A minibinder against a YhcG N-terminal domain

One phenylalanine stood apart at this binding site: it lay on a loop, while the other residues of the site all belonged to helices. The target was the YhcG N-terminal domain-containing protein of Variovorax sp. PBS-H4, possibly just one domain of it, and the binder had 91 residues. All structures and binding effects described here were computed, and none was measured.

Target sequence: MATRKSPVSRKSQKPIGAQALVDDIRSLIADARLHVATTANATLTLLYWRVGQRIRTEVLGGDRAEYGEQIVVTLSRQLSAEHGSGFSDKNLRRMIQFAEVFPDEKIFAHRLCFSYEP

Starting binder: EEFDFNSIPLSEKQRKSLKKVLILMKKKYKSFTQKDDDTVVLEKKNGEKFEISAETFEKLIKLFVSWGISGDEMNEFFVERVLAFAIEVNQ

The two are predicted to dock like this:
């Protein structure tokens, strides 16, 4: 049973600046983790904007505040049942206000269009 | 020079909401500095600095104020996410 060979993987002791290599890899890991967190935040933020804009489009043709309130209540009940409290009527109203303040999708769509290359 | 939040036209009710918005933003950011007429610098507690147009920063403040910050944990989540995204897009 003489299978124990000196593993080539011990080359972590190579003289080409092992600490610099470790630091480089640490940076790559941190950058990747930041990118994942940043991408998730961007996706959720853009989702909220798009939900708000879609509701605005639905009610934009009418001047009836009652219609807008009824749509928000109806959507909140259905979406909360399916996707949780993140789609409460308060949060849907915040999404609508978000789209009202930033009506130009260009600020956000740039990120999404770039990421959505088919 | 520290950003002058009084430069933003807000009602008295909105001024009360602004105080709560600033508390939330200061959980992650230690300063908001007007670099020049067009640029605000936000500094995170870890020392990272980001630039955003003063126009966009004012729009963000007005948005967060209009949400009626009440300490609702989802509202806190929205403020943090939208601010972080706006900073990223403007880099």
């Amino acid at each position: 049973m003489a299978t124990r060979k000196s593993p080539v993987s011990r080359k972590s002791q190579k003289p080409i600046g092992a600490q610099a290599l470790v630091d480089d890899i640490r940076s790559l890991i941190a950058d990747a983790r930041l990118h994942v967190a940043t991408t998730a935040n961007a996706t959720l933020t853009l989702l909220y904007w798009r939900v708000g804009q879609r509701i605005r489009t639905e009610v934009l043709g009418g001047d009836r505040a009652e219609y807008g309130e009824q749509i928000v209540v109806t959507l909140s009940r259905q979406l909360s049942a399916e996707h949780g409290s993140g789609f409460s009527d308060k949060n849907l109203r915040r999404m609508i206000q978000f789209a009202e303040v930033f009506p130009d999708e260009k600020i956000f769509a740039h990120r999404l269009c770039f990421s959505y290359e088919p | 020079e520290e950003f002058d939040f009084n430069s933003i036209p807000l009602s008295e009710k909105q001024r009360k909401s602004l105080k709560k918005v600033l508390i939330l933003m200061k959980k992650k950011y230690k300063s908001f500095t007007q670099k020049d007429d067009d640029t605000v610098v936000l500094e995170k507690k870890n020392g990272e600095k980001f630039e955003i147009s003063a126009e966009t920063f004012e729009k963000l403040i007005k948005l967060f104020v209009s949400w009626g910050i009440s300490g609702d944990e989802m509202n806190e989540f929205f403020v943090e996410r939208v601010l972080a995204f706006a900073i990223e897009v403007n880099q």

That loop residue was the target's F102. In the starting model, K59, L60 and L63 on the binder's second helix rested against it, and nearby W67 hydrogen-bonded to the target's R94 and Q97. The binder's third helix laid F78, V82, F85 and V89 along a largely hydrophobic surface that included the target's Y48, M95, F98, I107 and F108. Each candidate was made from, and compared with, the best design so far, called the baseline.

Predicted binding after F78Y+F85M was about the same. The binder's F78 had touched the target's Y48, N91 and M95, whereas tyrosine lay against L44 and Y48. Methionine at 85 kept the target's A42, T45 and F108 but lost R111. The binder's W67 gained packing on the target's Y48 and F98, perhaps offsetting these losses. Neither edit was kept.

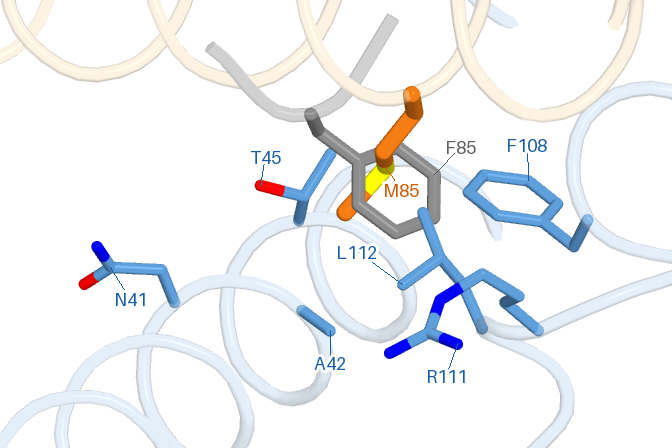
F85M beside the target's A42, T45, F108 and R111, with the old side chain gray, the new one orange and target residues blue, as in all close-ups. Throughout, dashed lines are the polar contacts of just the one model drawn; the description keeps to bonds found in a majority of the models.

If tested, K26R+S66K was expected to come out level with the baseline. Position 26, on the binder's first helix, had no steady target contact in either form. Lysine at 66 reached farther than serine, packing on the target's Q97 and forming a salt bridge with E100. Exposed charge pairs compete with water, which may explain why this one brought no evident gain.

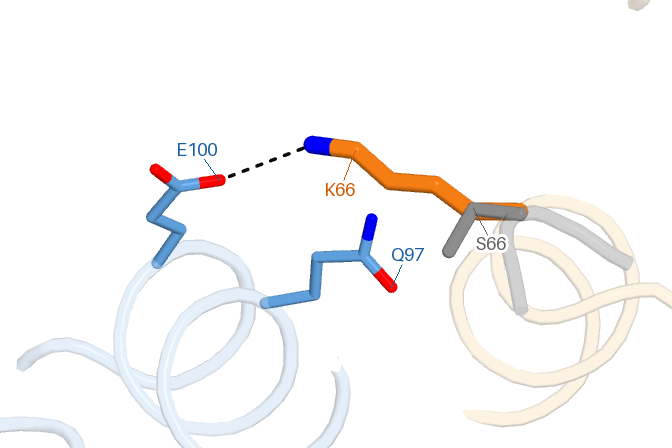
S66K with the target's Q97 and E100.

Computed affinity after F78W+R81G stood far above that of the baseline. Tryptophan kept the phenylalanine's contacts with the target's Y48, N91 and M95, added R94 and F98, and hydrogen-bonded to N91. An indole offers both a broad face and an NH donor, a plausible match for this partly polar pocket. Glycine at 81 gave up arginine's side-chain contacts with the target's N41 but kept the backbone hydrogen bond, and the binder's F77 settled against N41 and L44. The credit belonged to the pair, which entered the baseline.

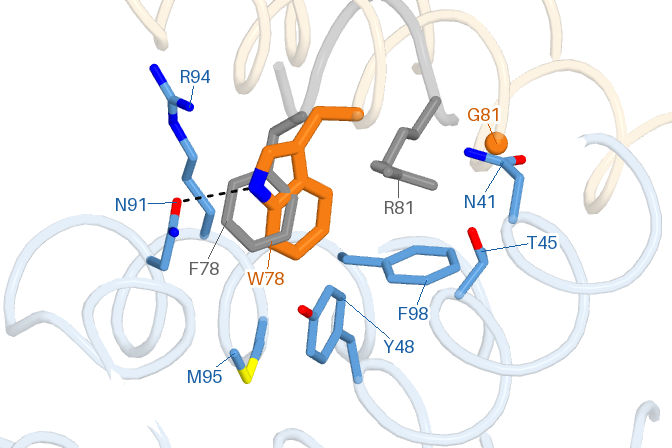
F78W+R81G among the target's N41, Y48, N91, R94, M95 and F98.

Binding after W78P was predicted to be far weaker. Of the tryptophan's partners on the target, proline retained only Y48, and the binder shifted its pose. Proline probably did double harm, leaving the pocket unfilled and putting a residue with no backbone NH into a helix.

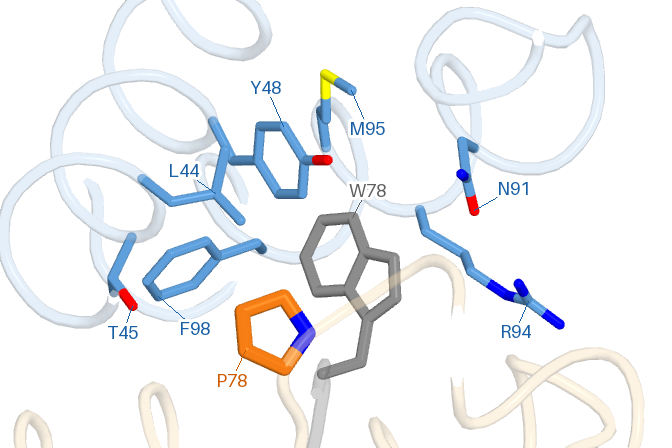
W78P with the target's Y48, N91, R94, M95 and F98.

F77D was expected to fall behind the baseline in a test. Aspartate preserved the backbone hydrogen bond to the target's N41 but lost the ring's packing on N41, L44 and Y48, and the binder's W78 lost touch with the target's N91. A short, charged side chain seemed poor cover for this greasy patch.

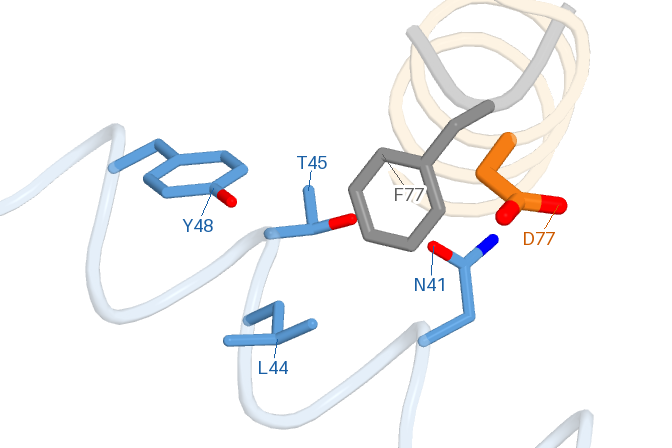
F77D near the target's N41, L44 and Y48.

Modelled affinity after F77W+F85Y stood below the baseline's. Tryptophan at 77 still packed on the target's N41 and L44, but lacked the Y48 contact and the backbone hydrogen bond. The binder's F85 had been nestled among the target's T45, W49, F98, F102, I107 and F108, and tyrosine kept only F108. A hydroxyl may have been unwelcome in so nonpolar a recess, though either edit could have caused the decline.

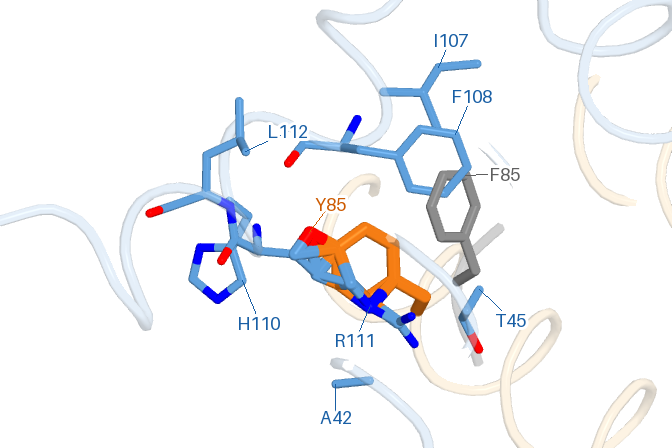
F85Y with the target's T45, I107 and F108.

Predicted binding after N90E was stronger. Near the end of the binder's third helix, asparagine had made no steady target contact, and glutamate only grazed the target's K106. Attraction between opposite charges may have helped, but no salt bridge appeared, so the contacts explained little. The edit was carried forward.

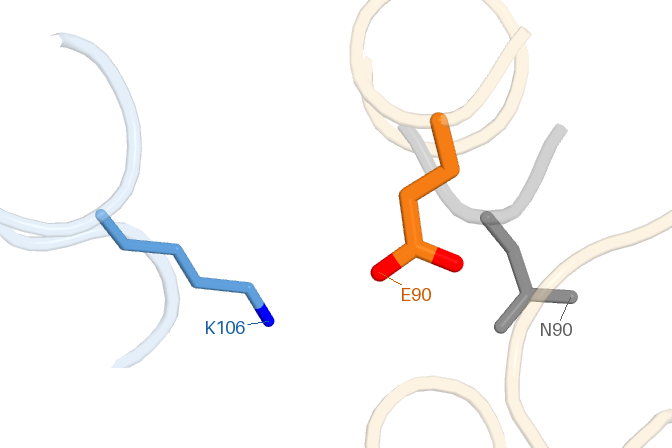
N90E and the target's K106.

If tested, I69L+F77L was expected to trail the baseline. The binder's loop position 69 had no steady target contact before or after. Leucine at 77 merely brushed the target's N41, losing the backbone hydrogen bond and the packing on L44 and Y48. This suggested that hydrophobicity alone could not replace the ring, although an effect of I69L on the fold remained possible.

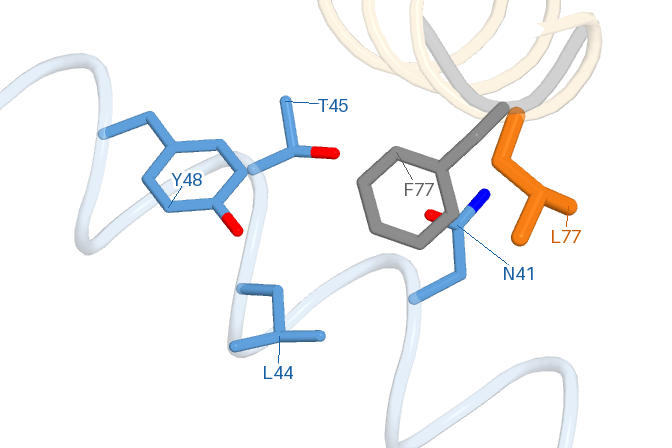
F77L facing the target's N41, L44 and Y48.

Computed affinity after M74A+E88M lay below that of the baseline. The binder's M74 had only skimmed the target's N91 and R94, so alanine removed little direct contact. Its E88 had packed on the target's F114, whereas methionine found no steady partner. The backbone hydrogen bonds from binder positions 77 and 81 to the target's N41 also disappeared.

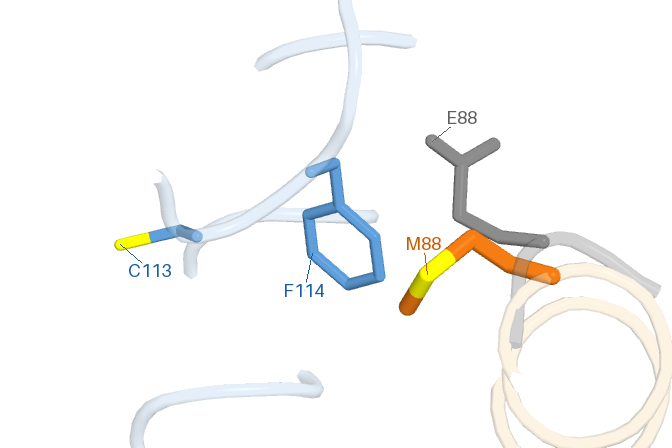
E88M near the target's C113 and F114.

Binding after E88M alone was predicted to be weaker. Methionine left the target's F114 and made only glancing contact with R111 and S115. This edit was thus enough for a loss without M74A. Glutamate may have suited an edge near the target's positively charged R111, although its visible contribution was packing.

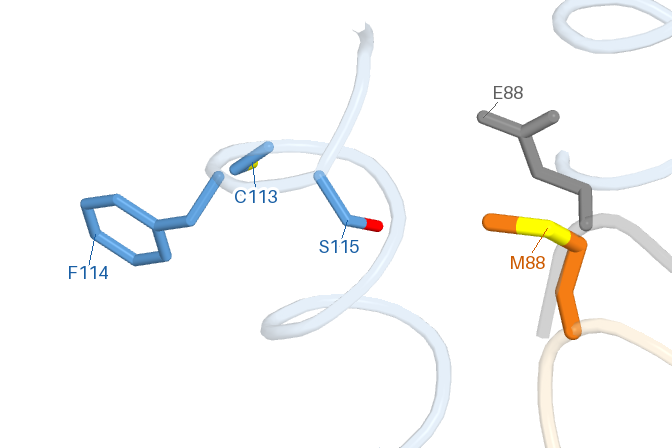
E88M with the target's C113, F114 and S115.

L24F was expected to finish behind the baseline if tested. Neither side chain at this position on the binder's first helix had steady target contact, yet the salt bridge from the binder's D72 to the target's K90 was lost, as was the backbone bond from the binder's F77 to the target's N41. The larger ring may have disturbed the binder's own packing, but the contacts gave no direct explanation.

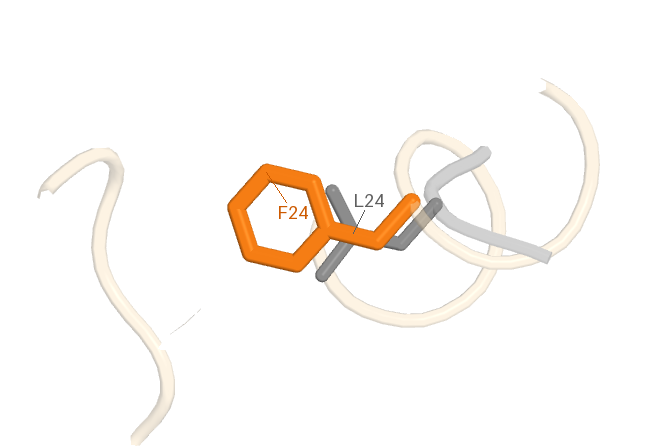
L24F, with no target residue close enough to be drawn.

Modelled affinity after F77K+W78I stood far below the baseline's. Lysine kept only the backbone hydrogen bond to the target's N41, isoleucine kept only Y48, and the pose moved. As with proline, a smaller residue at 78 failed to span the pocket, but here the loss of the neighbouring ring could have contributed too.

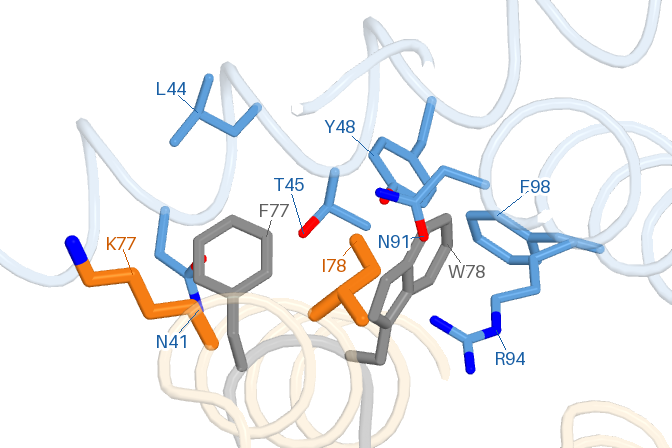
F77K+W78I with the target's N41, L44, Y48, N91, R94 and F98.

Predicted binding after E88T+E90A was far weaker. Threonine traded packing on the target's F114 for faint contact with R111 and L112, and alanine no longer reached the target's K106. Both backbone hydrogen bonds to the target's N41 went as well. Removing two negative charges near basic target residues was a plausible cause, consistent with the single edits at these positions.

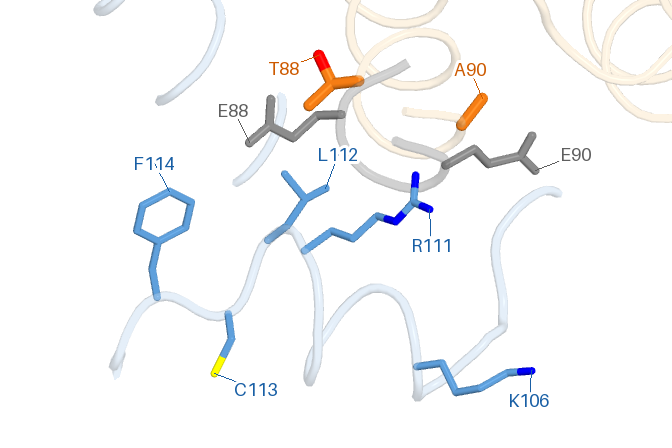
E88T+E90A near the target's K106, R111, L112 and F114.

In a test, E80R+A86M was expected to come out about even with the baseline. Arginine lost glutamate's light touch on the target's N41, while methionine extended alanine's contact with the target's F102 to F98 and F108. The pose shifted, however, parting the binder's F77 from the target's N41 and its W78 from F98. The gains and losses may have cancelled.

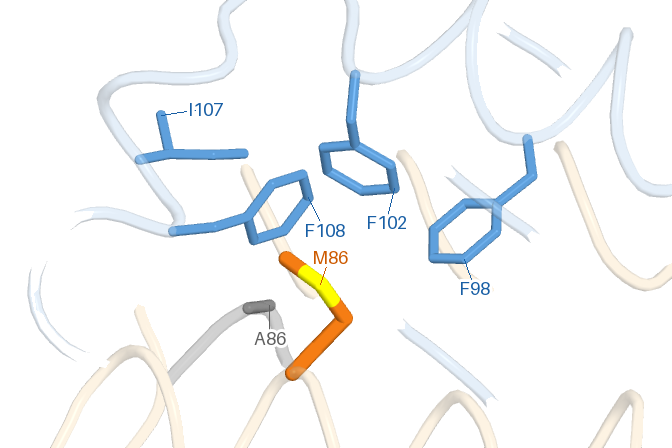
A86M against the target's F98, F102 and F108.

Computed affinity after A84N stood above that of the baseline. Alanine had made no steady target contact, and asparagine just reached the target's N41. The binder's E80 now packed on N41 too, while its G81 lost the backbone bond there. A polar neighbour may have suited this amide, but such small changes did not clearly account for the gain. A84N joined the baseline.

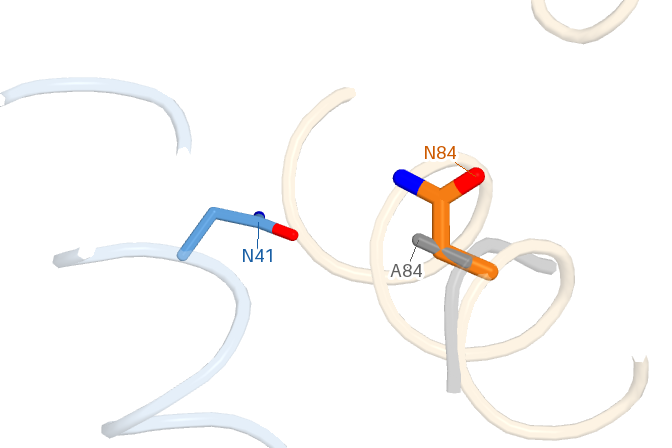
A84N beside the target's N41.

Binding after L60I was predicted to be about the same. Both isomers packed on the target's F102, although the binder's K59 lost contact with the target's V101. Either aliphatic shape appeared adequate against the loop's ring, and leucine stayed.

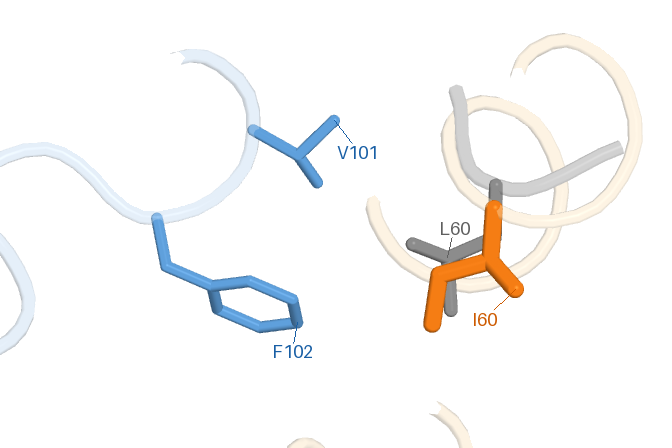
L60I with the target's V101 and F102.

If tested, E80Y+E88L was expected to land behind the baseline. Tyrosine lost the packing on the target's N41, and leucine lay against the target's L112 instead of F114. Like methionine and threonine, leucine failed to reproduce glutamate's contact at 88, though the edit at 80 may have shared the cost.

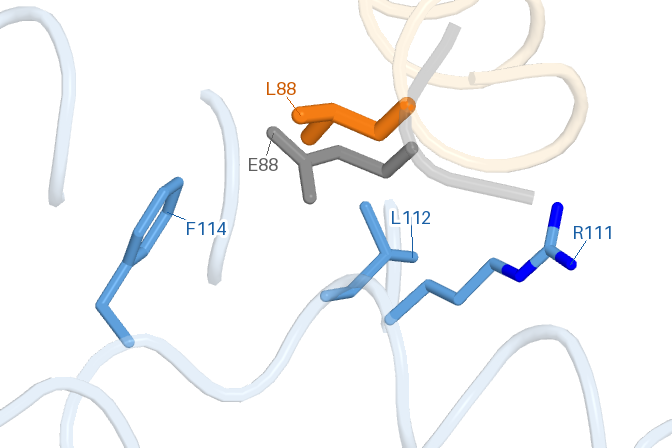
E88L near the target's R111, L112 and F114.

Modelled affinity after W67Y+E80T fell below the baseline's. The binder's W67 had packed on the target's R94 and hydrogen-bonded to Q97. Tyrosine lay along the target's K90, R93 and R94 without that bond, while threonine at 80 hardly reached the target's N41. New hydrogen bonds from the binder's S66 and G68 apparently did not compensate.

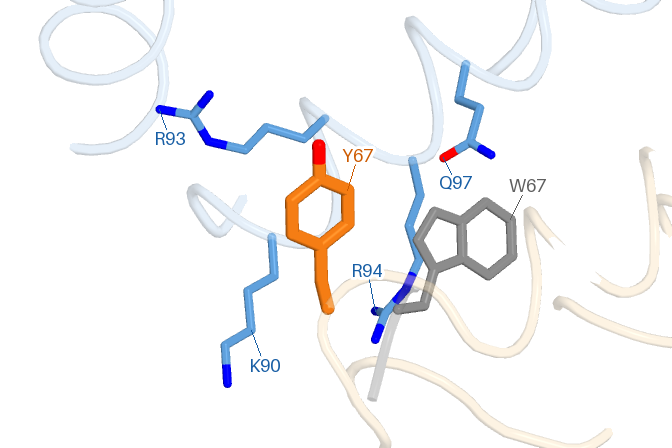
W67Y with the target's K90, R93, R94 and Q97, the old binder laid onto the new pose.

Predicted binding after M74E was essentially unchanged. Where methionine had grazed the target's Y48, N91 and R94, glutamate formed a salt bridge with the target's K90 and a hydrogen bond with N91. Meanwhile the binder's F77 lost the target's Y48 and its W78 lost F98, so polar gains may have been paid for in aromatic packing. The edit was not kept.

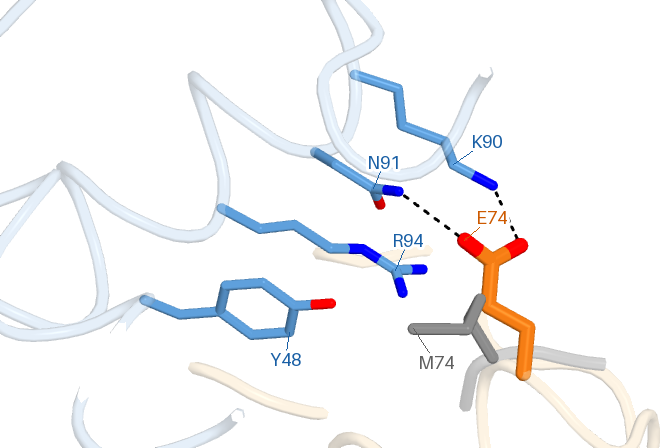
M74E with the target's Y48, K90, N91 and R94.

The best design overall carried F78W+R81G+A84N+N90E. Its predicted binding was far stronger than that of the starting binder, and its interface was modelled with confidence.

Final binder: EEFDFNSIPLSEKQRKSLKKVLILMKKKYKSFTQKDDDTVVLEKKNGEKFEISAETFEKLIKLFVSWGISGDEMNEFWVEGVLNFAIEVEQ

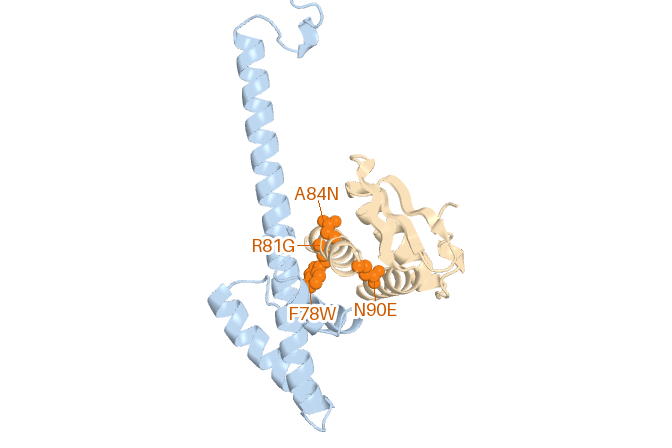
The whole final complex, with the target pale blue, the binder pale orange and side chains that differ from the start as orange spheres.

The predictions favored an aromatic core on the binder's third helix. Tryptophan at 78, introduced together with glycine at 81, filled the target's Y48, M95 and F98 pocket and bonded to N91. Phenylalanine at 77 covered the target's N41, L44 and Y48, and phenylalanine at 85 occupied the recess by W49, F98 and F102. On the second helix, the preferred designs had leucine or isoleucine at 60 against the target's F102 and tryptophan at 67 beside R94 and Q97.

At the margins, the predictions favored asparagine at binder position 84 and glutamates at 88 and 90. They argued against smaller residues or proline at 78, replacing the ring at 77, uncharged substitutes at 88, and phenylalanine at 24, away from the interface. Candidates that added salt bridges from 66 or 74 showed no predicted advantage, so those bridges offered no reason to disturb the aromatic packing.